# Designing a minibinder against GrpE

An arginine projects from a strand of the target, and in the starting model a stretch of binder backbone gathers around it, offering hydrogen bonds. The target is GrpE, a nucleotide exchange factor from an unclassified Cohnella, and the binder is a helical miniprotein of 74 residues. Every structure and binding outcome described here comes from computation rather than measurement.

Target sequence: MTETTNDYPQFRNDFLAALAERLANEHDLSAFADNLVAAYVKPPSERYDDDFFFDIIKPAVISLIRFKDDTAKELRYLQAFVAEKNCSSEGTAYAEEILEGVLQSMDDILASYDVQPYRCENNRFDARRQHVVKKLVTDNPEQVKTVAASLSDGYERRGMVVSKERVVAYSANSPMKEEA

Starting binder: MSERERRLLERIAEAQGISVEELEEEIDTALEFAEDYDPEEAERIGDSLSDDELVDFYLYGDPDAVVRYLRARR

This is the structural model for those sequences.
Amino acid sequence: MTETTNDYPQFRNDFLAALAERLANEHDLSAFADNLVAAYVKPPSERYDDDFFFDIIKPAVISLIRFKDDTAKELRYLQAFVAEKNCSSEGTAYAEEILEGVLQSMDDILASYDVQPYRCENNRFDARRQHVVKKLVTDNPEQVKTVAASLSDGYERRGMVVSKERVVAYSANSPMKEEA
Amino acid sequence: MSERERRLLERIAEAQGISVEELEEEIDTALEFAEDYDPEEAERIGDSLSDDELVDFYLYGDPDAVVRYLRARR
């Protein structure tokens, strides 16, 4: 009755049965799985994967970066308190270990999304990777549009910026004729 | 200025411990160094996010995306 028409439930059952038989007889299941993925699952294009990350995952990653920064501040506060009060103990050491473990877990989660920190290693300004929070006026034309200080890490995924590095940059005291 | 823009500016300024006037100067500075952008895309992205998300993006994400959104609406 159903075998002679384009009956999706029957076709699906026949397909699943054929697939199960192949898996049972395949000697190299890794190669078979790779071929199946290539044939039936469109590999994520870099553009498609980036659209999904940008629209769906990136806001959660930003929240995680915020949480990491807040937790790191609590660790620094604890360490400063312990040093200032000279109150090192098993309790304060345990608290530091917990916070360090949480920070490591956050780094691991970020890394699982291929998110890595970056910070400039020279004074060259790159508008795609750096956000200028404040400018300093300079009379030295060689400094114009260069980084004076780095205030925070940037974060990137597969070469794409997720969170820009915050910097201070030099600006001309008067309009420069040449745009950098 | 829209009511949303004013709320965002006030929240971001408070979070940074500066006045709204100082924040507007920061935004203008950021525009001086920012790349060119598509205003329609900037508006679409900003409209798709909550106020909380936009504040977090400014503080911890890509502040220039929020800067572009705020200036695209003017």

That arginine is the target's R166, approached by the binder's helix 4 and the start of helix 5. The binder's helix 2 lies against a neighboring patch that includes the target's F125, V132 and K135. Each mutant is compared with the parent sequence, meaning the best design up to that point.

## F33→M

Can methionine stand in for an aromatic ring in helix 2? F33→M ranks far lower, and the parent sequence stays. The binder's F33 nestles among the target's F125, V132, K135, K145, A169 and S171, whereas the mutant has no reliable pose. Methionine is hydrophobic too, so the patch probably needs the broad, rigid face of a ring.

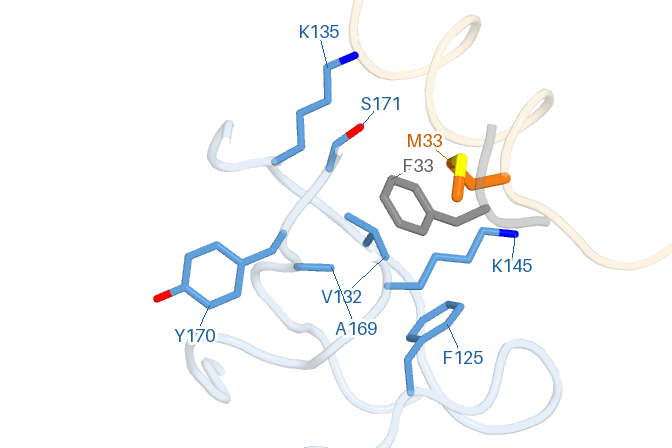
F33→M laid onto the earlier pose near target F125, V132 and A169, with the old side chain gray, the new one orange and target residues blue. Only one of the repeated predictions is pictured each time, with dashes for its possible hydrogen bonds; a bond that most other predictions lack is treated as absent in the text.

## Y58→E

What happens when a tyrosine in helix 4 becomes an acid? With Y58→E the modelled interaction gets weaker, so the mutation is dropped. The binder's Y58 hydrogen-bonds through its backbone to target R166, which E58 only grazes. Binder D62 also loses its packing and salt bridge with target K164. Although glutamate looks like a natural partner for arginine, the tyrosine may be needed to hold the backbone in position.

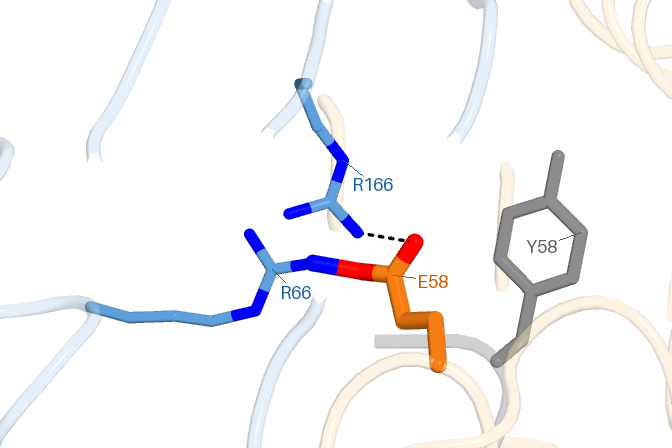
Y58→E beside target R66 and R166, with the old binder laid onto the new pose.

## P63→S

Would serine suit the start of helix 5? P63→S is predicted to be very harmful and is discarded. The binder's proline rests against target H131 and R166, but with serine the complex cannot be placed with confidence. Proline supplies a nonpolar ring and a constrained backbone, and serine plausibly fails to replace either.

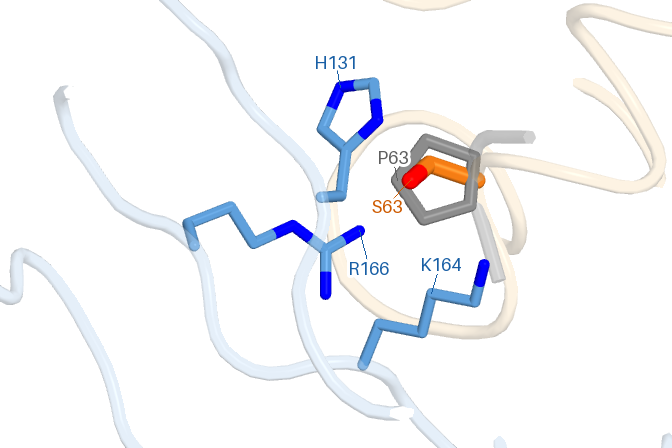
P63→S laid onto the earlier pose, with target H131, K164 and R166.

## F33→V

How does a compact, branched side chain fare at position 33? F33→V is expected to reduce affinity sharply, and phenylalanine remains. No dependable pose emerges. Valine is probably too short to span the target's F125, V132 and A169, and together with methionine it suggests that hydrophobicity alone is insufficient here.

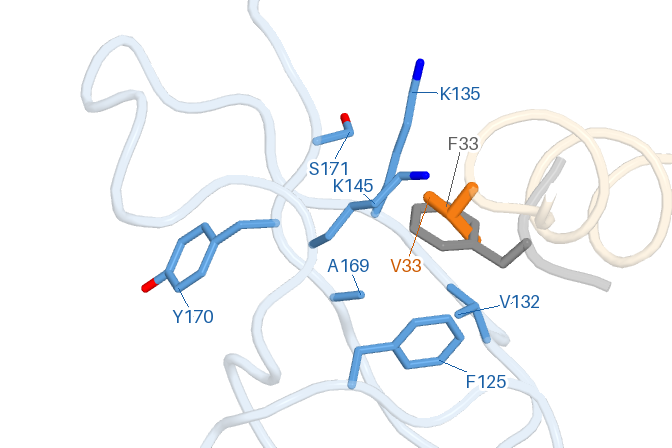
F33→V among target F125, V132, K135, K145, A169, Y170 and S171.

## E35→M and D56→P

What follows from replacing two of the binder's acids at once? The mutant with E35→M and D56→P ranks much lower, and neither mutation is kept. In the parent sequence, loop residue E35 lies against target A127 and R128, while D56 forms a salt bridge with target R66. The mutant's placement is too uncertain to assign contacts. Proline removes that charge and could distort helix 4, but its effect cannot be separated from the methionine's.

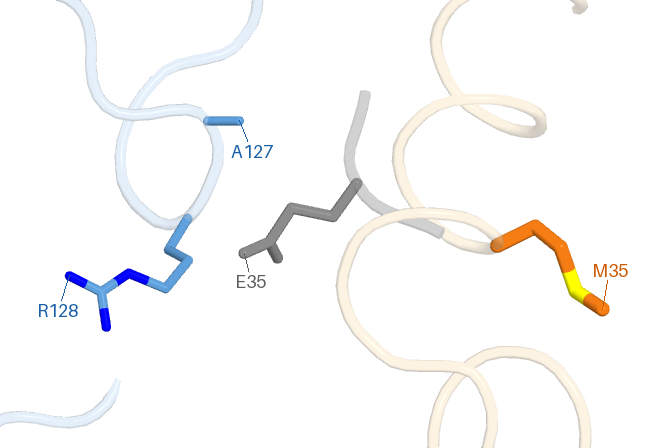
E35→M laid onto the earlier pose, near target A127 and R128.

## A34→Q and P39→L

What about changing the loop after helix 2 together with helix 3? A34→Q with P39→L is computed to be favorable, and this mutant becomes the parent sequence. Neither position touches the target steadily, before or after, so contacts do not explain the gain. The pair may alter how the binder supports its interface, and neither mutation can be credited alone.

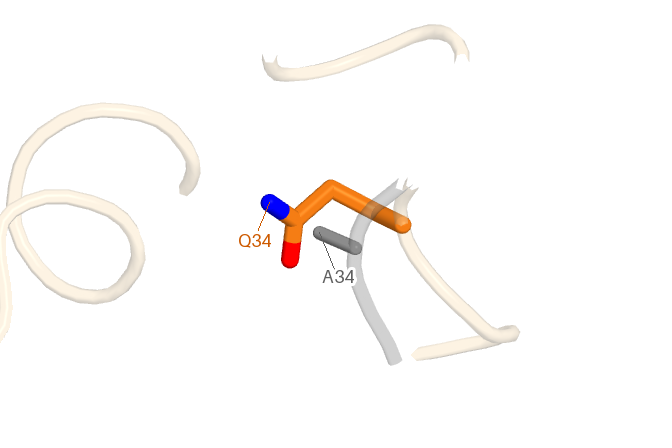
A34→Q, with no target residue close enough to be drawn.

## E32→D and V67→T

Do two substitutions of similar shape make a difference? E32→D with V67→T weakens the modelled interaction, and both are set aside. The binder's E32, in helix 2, makes a salt bridge with target K135, a hydrogen bond to S171 and a backbone hydrogen bond to K145. D32 keeps only the backbone bond, presumably because it is a methylene shorter.

In helix 5, T67 gives up valine's faint touch on target H131, while binder G61 gains a backbone hydrogen bond to target R166. Lost reach at position 32 is the likelier cause, though it is not tested alone.

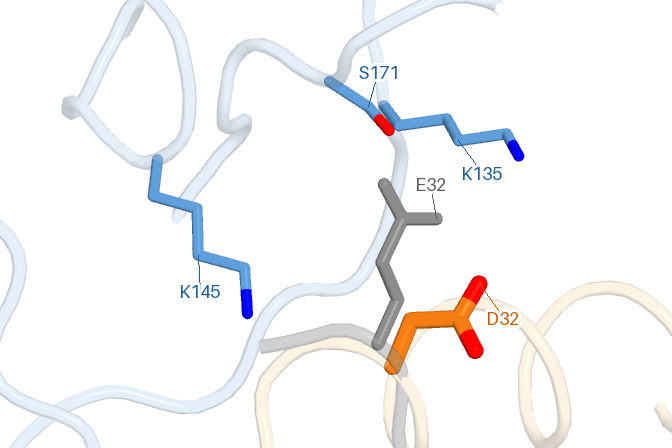
E32→D with target K135, K145 and S171.

## Y60→R

Is there a place for positive charge at position 60 of helix 4? Y60→R is computed to be unfavorable, so tyrosine stays. The binder's Y60 leans on target R66 and makes a backbone hydrogen bond to S163. Arginine keeps both, adds packing with target I65 and D69, and forms salt bridges with D69 and D70. Binder G61, meanwhile, loses its backbone bond to target S163.

The added contacts do not account for the decline. Perhaps exposed salt bridges repay too little for confining a flexible, positive side chain beside the target's R66.

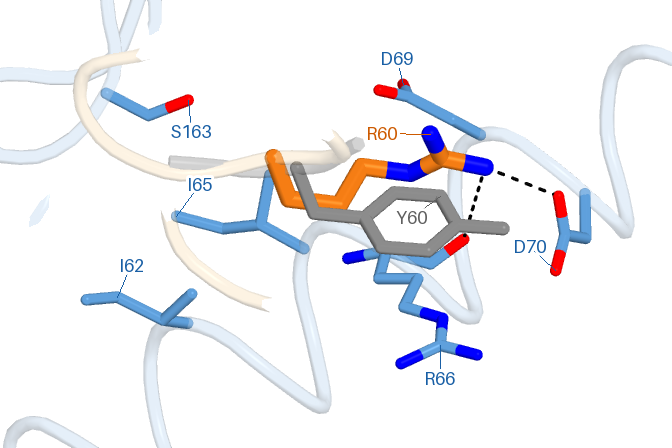
Y60→R near target I62, I65, R66, D69, D70 and S163.

## F33→Y and D56→E

What if one side chain gains a hydroxyl and another a methylene? F33→Y with D56→E ranks lower and is not carried forward. The binder's Y33 retains the ring's contacts with target F125, V132, K145 and A169 and adds a hydrogen bond to the backbone of Y170, but binder E32 loses its bond to target S171. E56 trades aspartate's salt bridge with target R66 for packing against I62 and S63 and hydrogen bonds to S63. Either rearrangement could carry the cost.

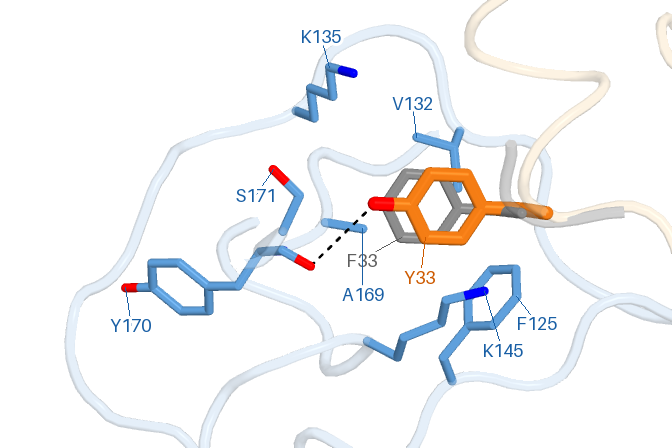
F33→Y among target F125, V132, K135, K145, A169, Y170 and S171.

## Y60→F

Does the hydroxyl of the binder's Y60 matter? Y60→F is predicted to be harmless, ranking about level with the parent sequence, which is retained. Phenylalanine preserves the packing against target R66 and the backbone bond to S163, suggesting that the ring is enough. Binder G61 again loses its bond to target S163, so that loss alone is unlikely to explain the arginine result.

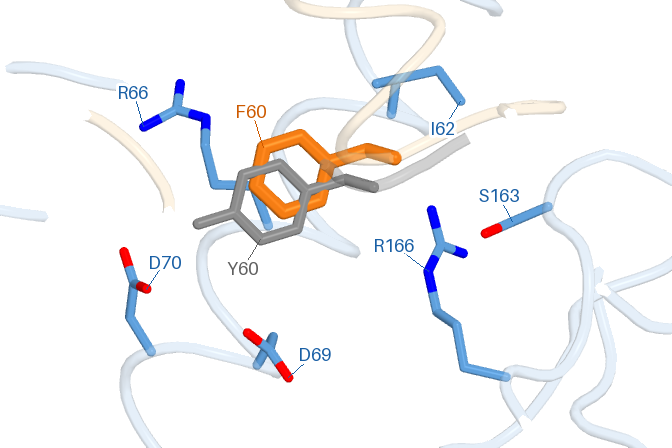
Y60→F near target I62, R66, D69, D70, S163 and R166.

## E26→R

What does a charge reversal do in helix 2? E26→R is expected to enhance affinity and joins the parent sequence. The binder's glutamate only brushes target V133, whereas arginine settles against it. Arginine's longer chain offers carbon surface that suits a valine, although the charge may also help within this acid-rich binder.

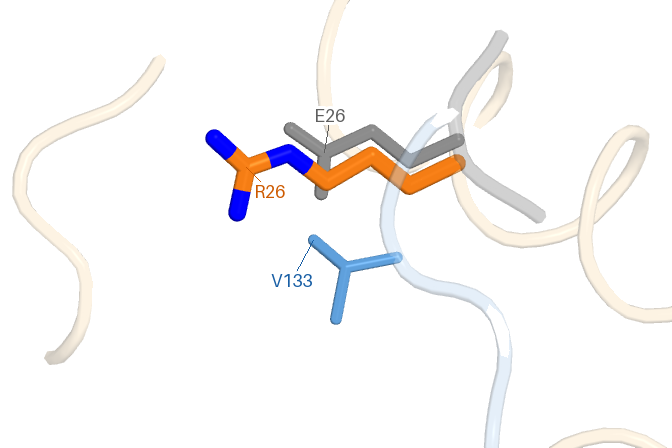
E26→R beside target V133.

## G46→V

How does the design respond when a glycine in helix 3 acquires a side chain? The modelled interaction gets stronger with G46→V, which is carried forward. Neither residue has a lasting contact with the target, so the benefit may come from a less flexible or better-filled binder fold.

Elsewhere, the binder's R68 no longer sits close to the like-charged K164 of the target, which may ease repulsion. Binder R26 also leaves target V133, so that contact appears dispensable.

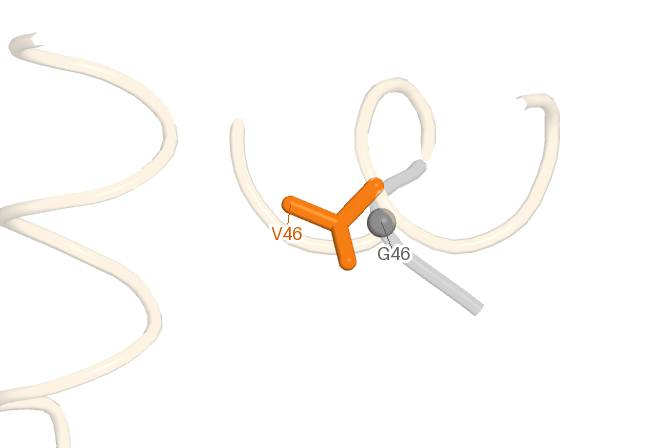
G46→V, with no target residue near enough to be drawn.

## P63→N

Could an amide serve at the start of helix 5? P63→N is predicted to be harmful, and proline is kept. Asparagine touches and hydrogen-bonds to target H131 but lacks proline's contact with R166. The binder's Y58, L59 and G61 all lose their backbone bonds to that arginine.

New contacts appear: binder Y60 bonds to target D69 and touches R166, and binder D62 pairs backbone to backbone with target V162. These apparently fail to compensate for the disrupted network.

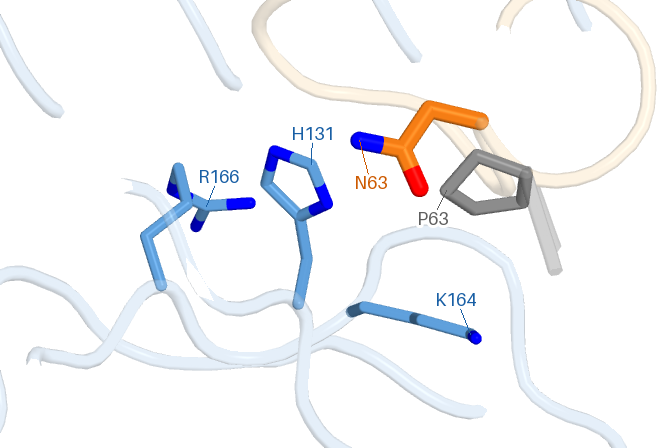
P63→N with target H131, K164 and R166.

## P63→V

And would a small nonpolar residue work there? P63→V also ranks below the parent sequence and is rejected. Valine meets target H131 but not R166. Binder G61 loses its backbone bonds to target K164 and R166, and binder D62 stops packing against K164. With serine, asparagine and valine all falling short, proline's role is probably to shape this turn while fitting against the arginine.

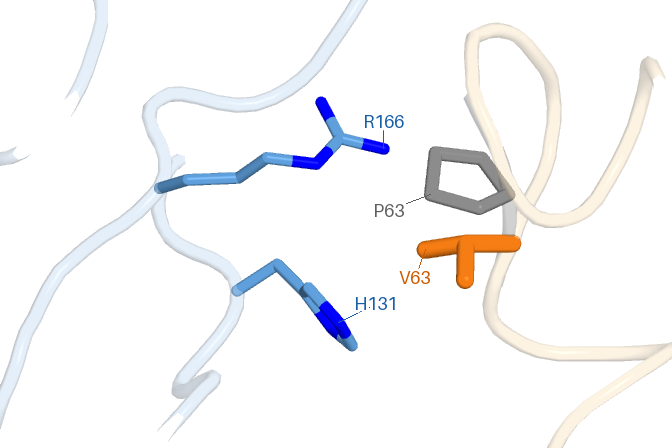
P63→V beside target H131 and R166.

## E35→D and Y60→L

What comes of a shorter loop acid combined with an aliphatic residue in helix 4? E35→D with Y60→L is computed to be strongly unfavorable, leaving the parent sequence unchanged. The binder's D35 scarcely reaches target A127, against which glutamate rests. In this parent sequence Y60 covers target I65, R66 and D69, while L60 touches I62 and R66 and keeps the backbone bond to S163.

Binder D64 also loses its packing with target H131, though binder R26 returns to target V133. Both smaller side chains may fit less well, and the loss cannot be assigned to one.

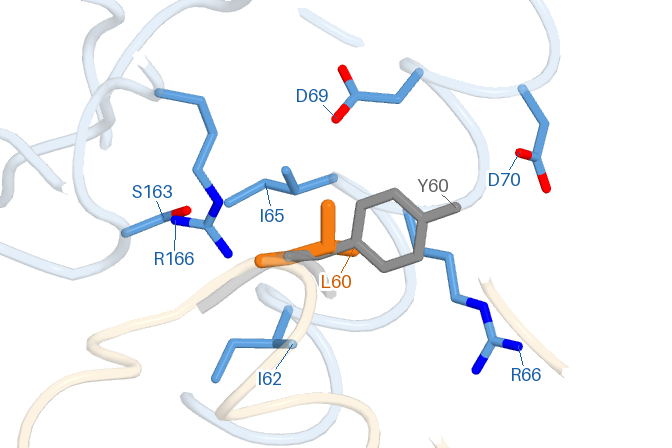
Y60→L near target I62, I65, R66, D69, D70, S163 and R166.

## The resulting design

The best design carries E26→R, A34→Q, P39→L and G46→V. It ranks far higher than the start, and its interface is predicted with confidence.

Final binder: MSERERRLLERIAEAQGISVEELEERIDTALEFQEDYDLEEAERIVDSLSDDELVDFYLYGDPDAVVRYLRARR

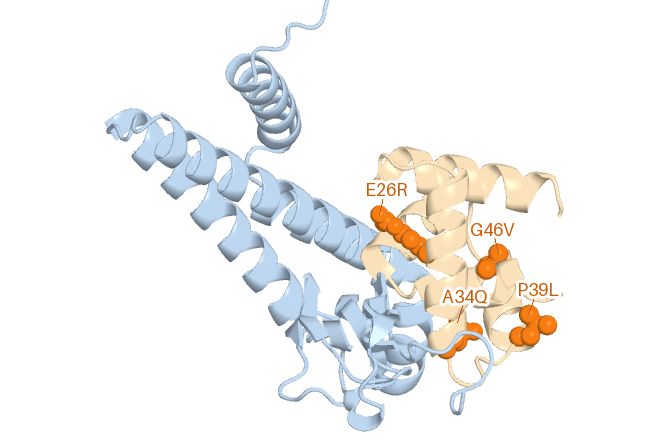
The whole final complex, with the target pale blue, the binder pale orange and side chains that differ from the start as orange spheres.

## What does GrpE want from a binder?

The predictions favor phenylalanine at binder position 33, against the target's F125, V132 and A169, and a glutamate at 32 long enough to reach target K135 and S171. They also favor a backbone that presents binder Y58, L59 and G61 to target R166, with proline at 63 fitting against that arginine and H131.

Around these anchors, the preferred binder has tyrosine or phenylalanine at 60, D56 paired with target R66, D62 and D64 paired with target K164, and E35 beside target A127. The evidence for the acids is less direct, since they are changed only in pairs or not at all.

The computed results argue against methionine or valine at 33, glutamate at 58, arginine at 60 and replacing the proline at 63, even where a substitution adds polar contacts. The predicted gains come from positions at the rim or away from the target, so the favored course is to preserve the central contacts and refine the binder around them.